Designing a minibinder against a Microbacterium nucleoside deaminase

The surface covered by the binder lies mostly along the first helix of the target, a nucleoside deaminase from Microbacterium, and extends to the start of the chain and a nearby strand. It mixes small, hydrophobic, polar and charged side chains.

Target sequence: MNHQELSALTVSRAHDNVDAGGKPFACLIVKDGEIVVEAVNHVAQEGDPTAHAEIRAIRAAAEKGLTDLSGHDMYVTAYPCPMCLGAVYYAQPDRLFYAVTRDEEGEHYEDGNRLMTLATFYGEYAKAPEDRTLPAEQIRVDDATAPFREWTARHGS

Starting 65-residue minibinder: VPRKLFPTEEENEGYARFRAVAEKRASEMTDADVLALYRELFPDLDNTSGIYHLLRLWKDAKRAQ

Predicted starting complex, target first:
């Protein structure tokens, strides 16, 4: 399958998920034009706010022993949210293909997340931590850097 | 890249042939079968919206069976 076919199929899978009561998102992991993993969003089905199509696809690949996606492409319905984009970077695919921009998605779809709306969540990540909507506080612990130092002492030379 | 919003006569014939196949065989087809039929019916492969449209027509036909 070529890029156009795979992208169209990704959107078709997202539509199938809506027909099944799920959110309109799908992800394919592809090697040499062949689908290795398919996943759809299961947030509604599982009640798991992190069960995005990209996260489920990366985890399904890891269950098959594919923890580094070098040599693979990822296809998604819409450009990833910050959580999923971070996960994609950890998975290290060669390319990410998306059918729908965030602006196009926002014209037709609204996520109910109060701390990080569809319109603002990349802007939220660009802020300094103290300026973000989510209150966060450092609580200092004596010698809290010790685990990091121990890791580096064992693995860092 | 400009794309006509209205199908050509050849494209309309392709859709009609696809509908005829899907009415009889949708439950027997896989994604690969649909994409192979797309390539046969639309040999000039510049129609990305045509791919998605055929996939949805096939899914609707499967649902009706």
């Amino acid at each position: 399958m070529n890029h156009q076919e795979l992208s169209a199929l990704t959107v078709s899978r997202a539509h199938d998920n809506v027909d099944a009561g799920g959110k309109p998102f799908a992800c394919l992991i592809v090697k040499d034009g062949e689908i290795v993993v398919e996943a759809v969003n299961h947030v509604a089905q599982e009640g798991d706010p992190t069960a995005h199509a990209e996260i489920r696809a990366i985890r399904a690949a890891a269950e098959k022993g594919l923890t580094d996606l070098s040599g693979h492409d990822m296809y998604v319905t819409a450009y990833p949210c910050p959580m999923c984009l971070g996960a994609v970077y950890y998975a290290q695919p060669d390319r990410l293909f998306y059918a729908v921009t965030r602006d196009e998605e926002g014209e037709h779809y609204e996520d109910g997340n109060r701390l990080m709306t569809l319109a603002t969540f990349y802007g939220e990540y660009a802020k300094a931590p103290e300026d973000r909507t989510l209150p966060a506080e450092q609580i200092r612990v004596d010698d809290a850097t010790a685990p990091f130092r121990e890791w580096t002492a064992r693995h860092g030379s | 890249v400009p794309r006509k919003l209205f199908p050509t006569e050849e494209e309309n014939e392709g859709y009609a042939r696809f509908r005829a196949v899907a009415e009889k065989r949708a439950s027997e087809m896989t994604d690969a079968d649909v994409l192979a039929l797309y390539r046969e019916l639309f040999p000039d492969l510049d129609n990305t919206s045509g791919i998605y449209h055929l996939l949805r027509l096939w899914k609707d036909a499967k649902r009706a069976q």

All structures and binding changes here were predicted by computation, not observed in experiments. Each mutant was made from, and compared with, the baseline, meaning the best design up to that point. Mutations were always in the binder.

Mutant 1. With valine in place of Tyr52 and asparagine in place of Lys59, both in the third helix, the design was predicted to bind worse. Neither it nor the starting design could be placed reliably on the target, so contacts offered no explanation. The starting design remained the baseline.

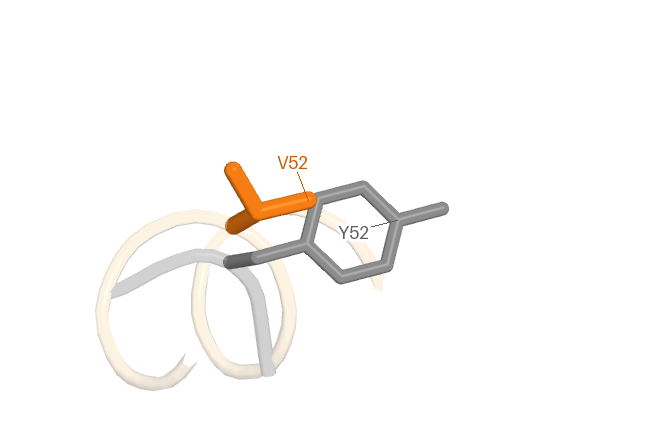
Valine in place of Tyr52, with the old binder overlaid on the new pose; close-ups show old side chains in gray, new ones in orange and target residues in blue, though none is near enough here. In every panel, a dashed line is a polar contact in that particular model; the text follows the consensus of the predictions, so the two can differ.

Mutant 2. Asparagine in place of Asp46 and alanine in place of Gly50 made the modelled interaction stronger. A defined pose emerged, with the loop residue Asn46 against the target's Gln4, while Ala50 made no lasting contact. Removing a charge may have helped, as may alanine's preference for helices, but the two effects were not separated. Both mutations entered the baseline.

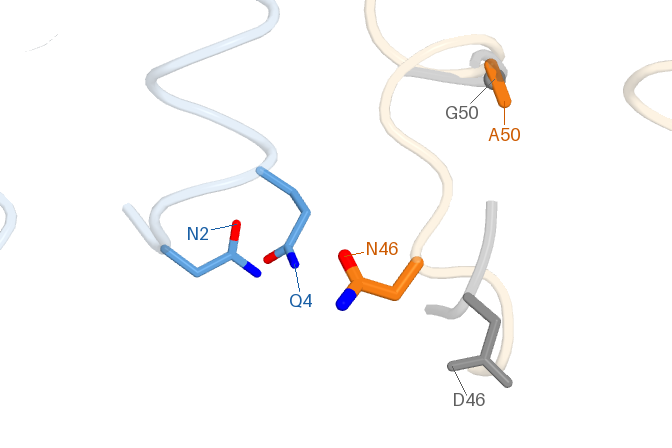
Asparagine in place of Asp46 and alanine in place of Gly50, with target Asn2 and Gln4.

Mutant 3. Glutamine in place of Arg39, in the second helix, had a strongly negative predicted effect. The arginine had formed a salt bridge with the target's Glu5, which neutral glutamine cannot do. The pose became uncertain, suggesting that this charge pair helped anchor the binder, and Arg39 stayed.

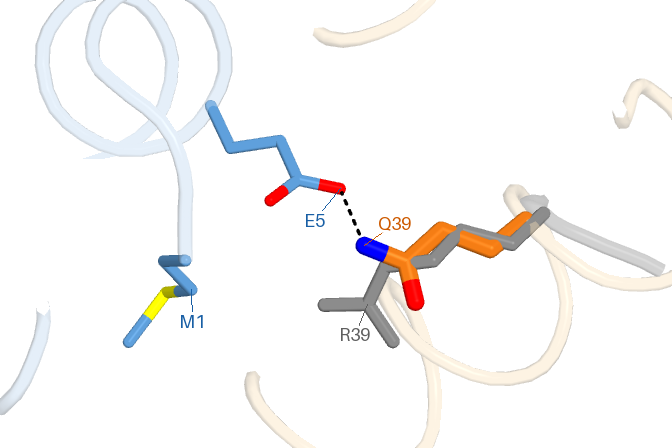
Glutamine in place of Arg39, with target Met1 and Glu5.

Mutant 4. Glutamate in place of Asp31, with aspartate in place of Asn46, left the modelled interaction much weaker. Asp31, in the second helix, had lain against the target's Leu9 and paired with its Arg13. Glutamate kept the charge but added length, while Asp46 undid an earlier mutation beside the target's Gln4. Either could have unsettled the pose, and neither was kept.

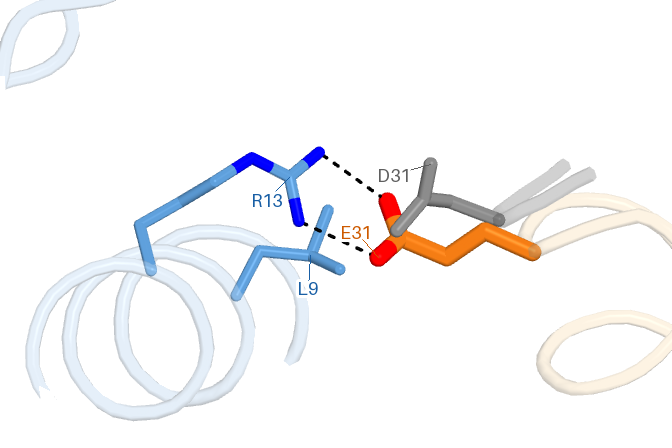
Glutamate in place of Asp31, with target Leu9 and Arg13.

Mutant 5. A design with glutamate in place of Arg39 and arginine in place of Lys59 was predicted to bind far worse. No reliable pose remained, and it was dropped. Lys59 had bridged to the target's Asp16, close to the like charge of its Arg13. Arginine preserved that positive charge, whereas Glu39 would face the target's Glu5 with a repelling one, making it the likelier cause.

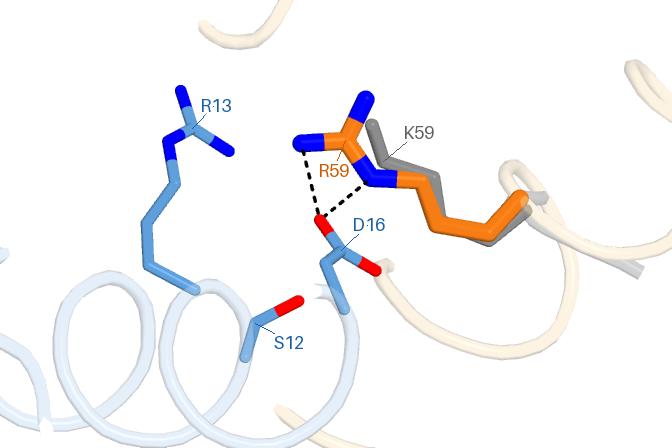
Arginine in place of Lys59, with target Ser12, Arg13 and Asp16.

Mutant 6. The predicted effect of lysine in place of Asn46 and proline in place of Thr48 was negative. The original residues had rested on the target's Gln4 and Ala8, respectively, and the mutant had no dependable pose. An added charge or proline's rigid backbone might have disturbed the entry to the third helix. The baseline stood.

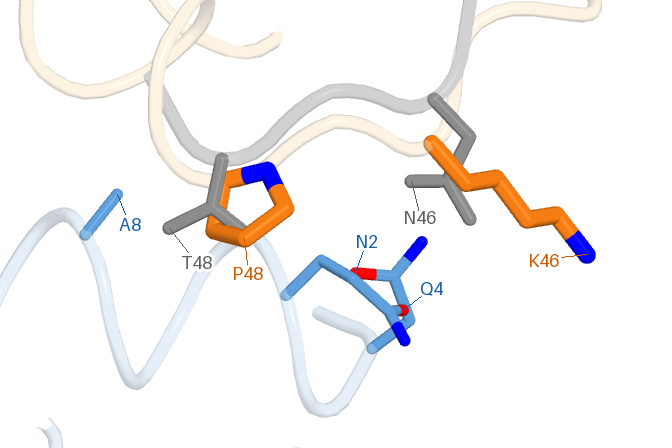
Lysine in place of Asn46 and proline in place of Thr48, with target Asn2, Gln4 and Ala8.

Mutant 7. Tyrosine in place of Asp31 and glutamate in place of Arg56 weakened the modelled interaction greatly. Arg56, in the third helix, had hydrogen-bonded to the target's Ser12, leaned on its His15 and formed salt bridges with its Asp16 and Asp19. Glutamate would probably be repelled there, and tyrosine gave up the charge pairing with the target's Arg13. The pose became uncertain, and both were discarded.

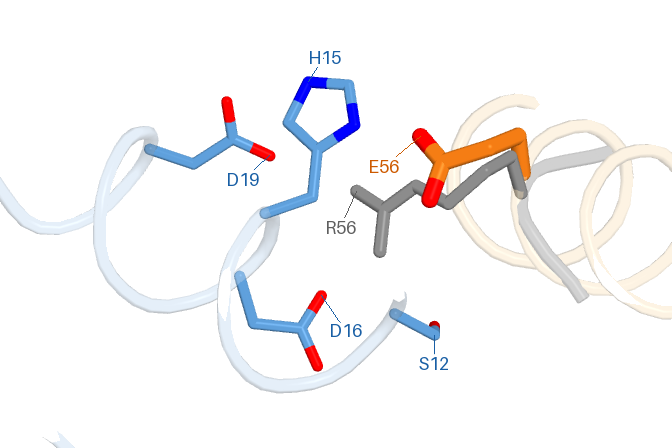
Glutamate in place of Arg56, with target Ser12, His15, Asp16 and Asp19.

Mutant 8. With phenylalanine in place of Ala32 and alanine in place of Tyr38, the design was predicted to bind better. In the second helix, Ala32 had made no stable contact, but the new ring reached the target's hydrophobic Met1 and Ile35. Removing Tyr38 sacrificed only a glancing touch on the target's Glu5. Elsewhere, the binder's Leu55 left target Leu9, and its Lys59 no longer sat near target Arg13. The added hydrophobic contact was a plausible cause, though not tested alone. This became the baseline.

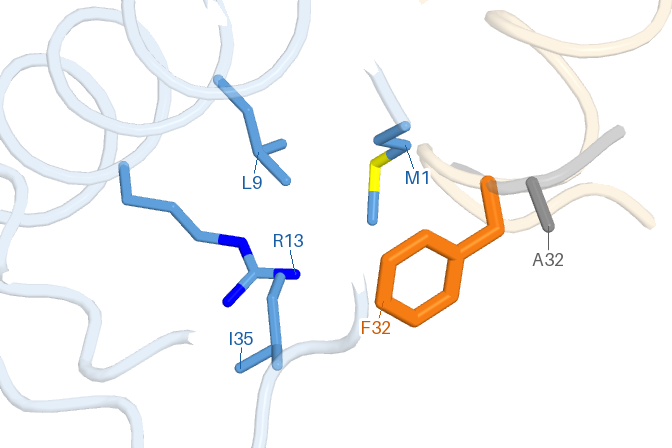
Phenylalanine in place of Ala32, with target Met1, Leu9, Arg13 and Ile35.

Mutant 9. Tyrosine in place of Arg39 and methionine in place of Arg56 had a large negative predicted effect. Both replacements offered bulk without charge, so neither could maintain the arginines' salt bridges to the target's Glu5, Asp16 and Asp19. That loss probably explained the absence of a clear pose. Both arginines were retained.

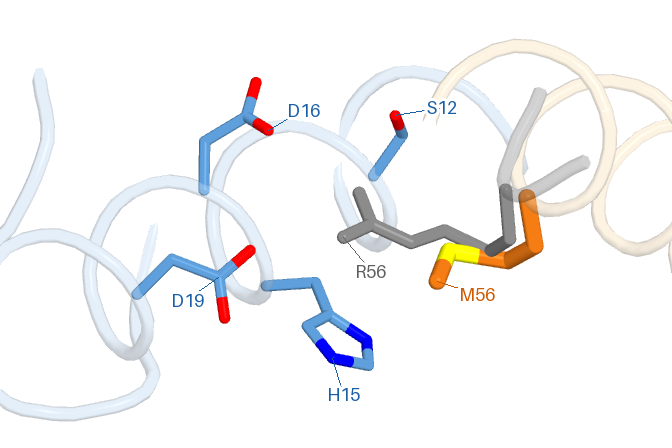
Methionine in place of Arg56, with target Ser12, His15, Asp16 and Asp19.

Mutant 10. The modelled interaction got stronger with alanine in place of Thr48. Like threonine in this baseline, alanine rested on the target's Gln4, but it added a backbone hydrogen bond to that residue. The binder's Tyr52 also gained contact with target Ala8, and its Arg56 a hydrogen bond to target His15, although its Asp31 now lay near the like-charged target Asp16. The smaller side chain may have let the third helix settle closer. Ala48 was carried forward.

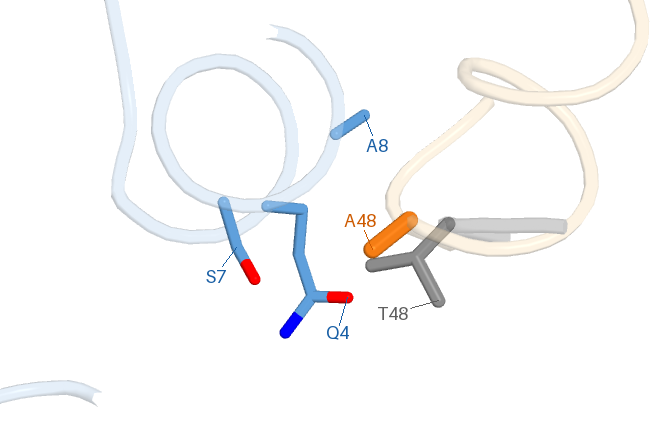
Alanine in place of Thr48, with target Gln4, Ser7 and Ala8.

Mutant 11. Asparagine in place of Asp44 left predicted binding essentially unchanged. Neither residue at this loop position held a contact with the target, which probably explained why the charge mattered little. The baseline kept Asp44.

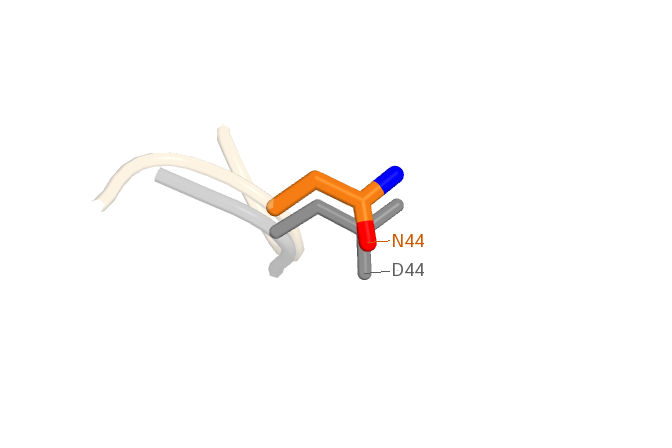
Asparagine in place of Asp44, with no target residue near enough to draw.

Mutant 12. Tyrosine in place of Asn46 was predicted to bind worse. Both side chains only brushed the target's Asn2 and Gln4, so the ring added no real packing. Farther away, the binder's Leu55 lost contact with target Ser12, while its Lys59 gained hydrogen bonds there and its Asp31 no longer lay near target Asp16. These mixed changes gave no clear explanation. Asn46 stayed.

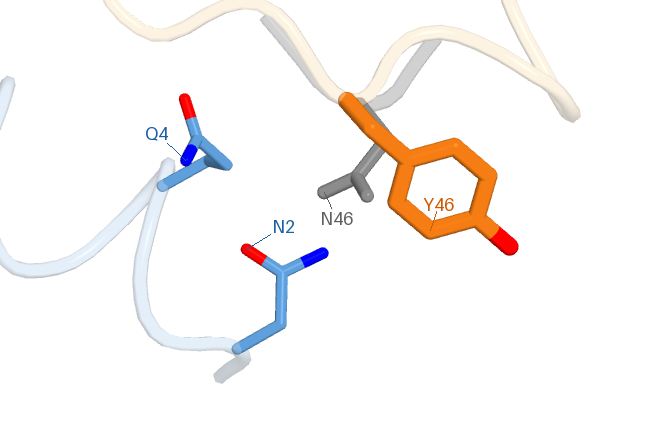
Tyrosine in place of Asn46, with target Asn2 and Gln4.

Mutant 13. Valine in place of Asn46 and arginine in place of Ile51 made the modelled interaction far weaker. Ile51, in the third helix, had fitted against the target's Gln4, Glu5 and Ala8, whereas arginine merely grazed Ala8. Position 46 stayed marginal. A long, charged side chain seemed a poor substitute for compact hydrophobic packing, though valine may have contributed. Neither was adopted.

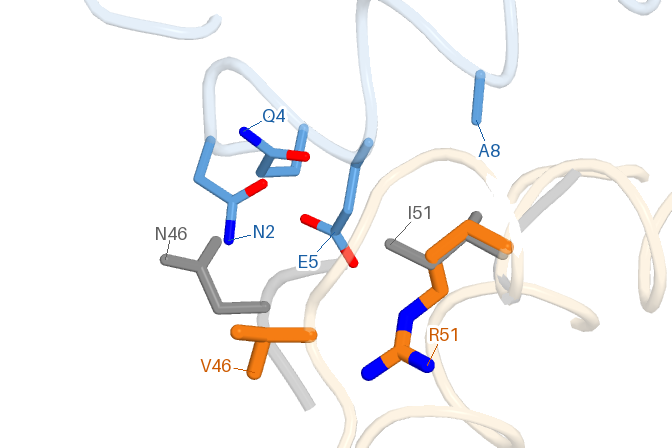
Arginine in place of Ile51 and valine in place of Asn46, with target Asn2, Gln4, Glu5 and Ala8.

Mutant 14. The predicted effect was strongly negative for tyrosine in place of Asn46 together with threonine in place of Tyr52. The Tyr52 side chain had covered the target's Ala8, Val11 and Ser12 and hydrogen-bonded to its His15; threonine scarcely reached Ala8. As in mutant 12, the binder's Leu55 left target Ser12. Since Tyr46 alone had cost less, losing the ring at 52 probably caused the extra damage. The baseline was unchanged.

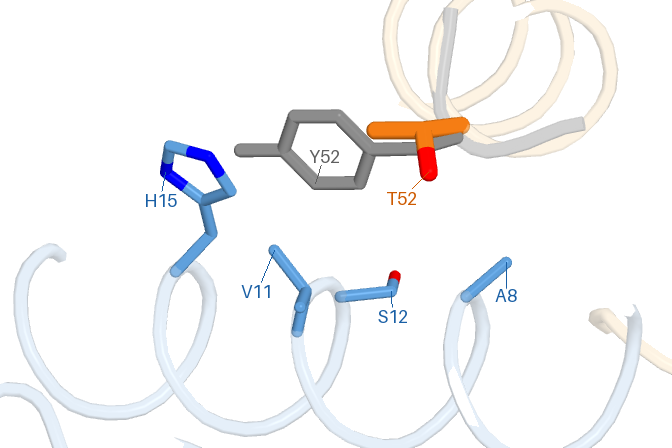
Threonine in place of Tyr52, with target Ala8, Val11, Ser12 and His15.

Mutant 15. Methionine in place of Leu55, in the third helix, weakened the modelled interaction. Leucine had sat on the target's Ala8 and Ser12, while methionine contacted Ala8 and Leu9. The binder's Leu35 gained contact with target Glu5 and its Lys59 with target Ser12, but its Tyr52 lost target Ala8. Leucine's branched shape apparently fitted better, and it was kept.

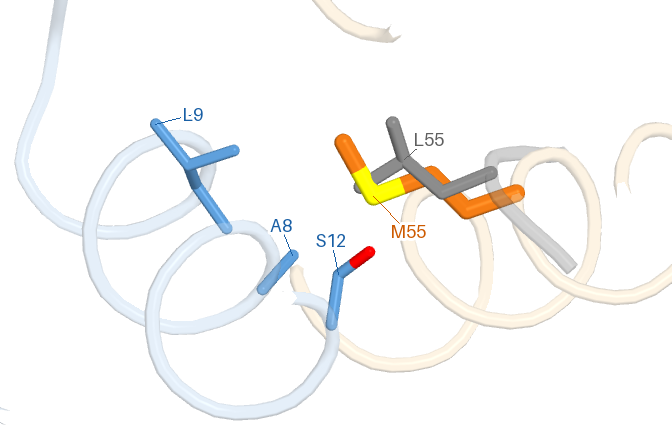
Methionine in place of Leu55, with target Ala8, Leu9 and Ser12.

Mutant 16. With asparagine in place of Ala48, the design was predicted to bind much worse. Alanine's close contact and backbone hydrogen bond with the target's Gln4 gave way to an uncertain pose. Together with alanine's advantage over threonine, this suggested little room for a larger polar side chain. Ala48 remained.

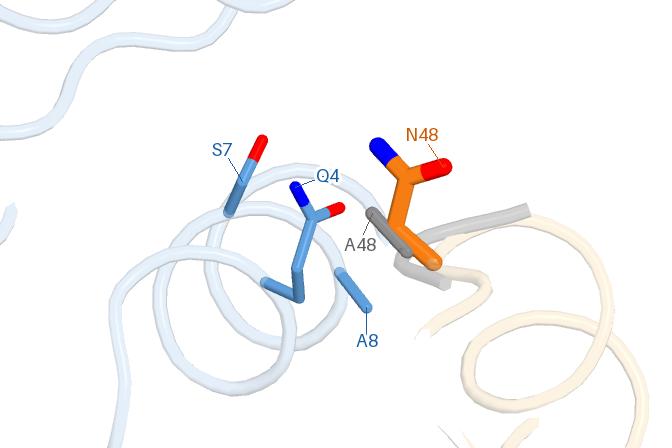
Asparagine in place of Ala48, with target Gln4, Ser7 and Ala8.

Mutant 17. Alanine in place of both Arg39 and Ile51 had a severely negative predicted effect. A methyl group could supply neither the salt bridge to the target's Glu5 nor isoleucine's spread over its Gln4, Glu5 and Ala8. No reliable pose was found, and the share of each loss was unclear. The mutant was set aside.

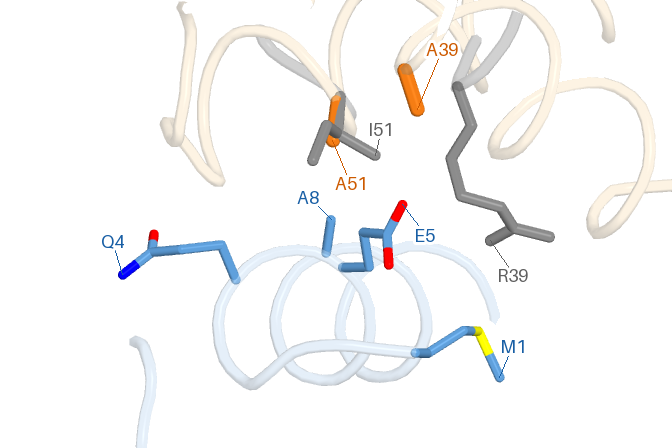
Alanine in place of Arg39 and Ile51, with target Met1, Gln4, Glu5 and Ala8.

Mutant 18. Asparagine in place of Asp31 and isoleucine in place of Leu55 left the modelled interaction much weaker. Asn31 still touched the target's Leu9 and avoided the like charge of its Asp16, but lost the salt bridge to its Arg13. Ile55 kept leucine's partners. The binder's Lys59 gained a hydrogen bond to target Ser12, while its Phe32 slipped off target Ile35. The missing salt bridge was a likely cause, though not isolated, and neither mutation was kept.

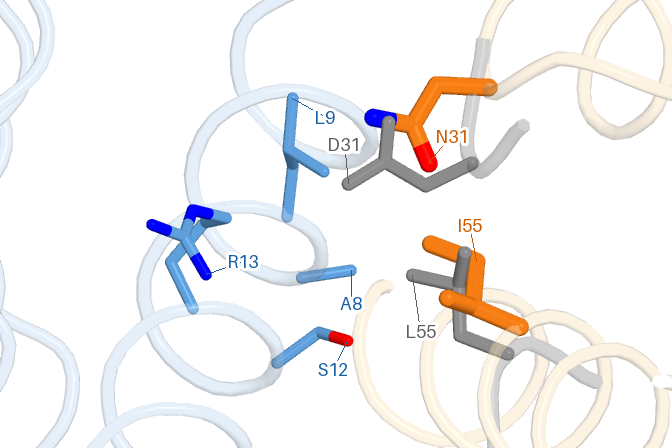
Isoleucine in place of Leu55 and asparagine in place of Asp31, with target Ala8, Leu9, Ser12 and Arg13.

The best design overall was mutant 10, carrying Phe32, Ala38, Asn46, Ala48 and Ala50. It had a well-defined modelled interface and was predicted to bind far better than the start.

Final sequence: VPRKLFPTEEENEGYARFRAVAEKRASEMTDFDVLALARELFPDLNNASAIYHLLRLWKDAKRAQ

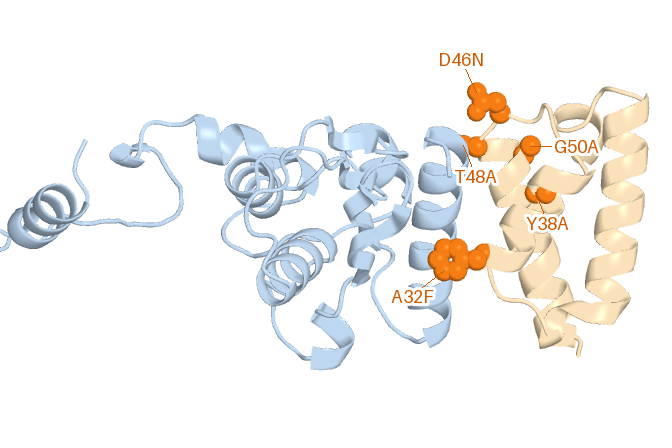
The final complex, with the target in pale blue, the binder in pale orange and side chains that differ from the start as orange spheres.

For this target, the predictions favored close packing along its first helix, flanked by complementary charges. The binder's third helix supplied small Ala48 at target Gln4, branched hydrophobic Ile51 and Leu55 around target Ala8, and aromatic Tyr52 reaching target Val11, Ser12 and His15. From the second helix, Phe32 covered target Met1 and Ile35.

Among charges, the predictions favored binder Arg39 opposite target Glu5, and binder Asp31 opposite target Arg13. In the final model, the binder's Arg56 hydrogen-bonded to target His15, while its Lys59 and Arg63 paired with target Asp16 and Asp19, respectively, although Arg63 was never varied. The predictions argued against removing the charge at 39, enlarging 48, shrinking 52, and using tyrosine at 46 or methionine at 55. On evidence from paired mutations only, they also disfavored replacing Asp31, Ile51 or Arg56.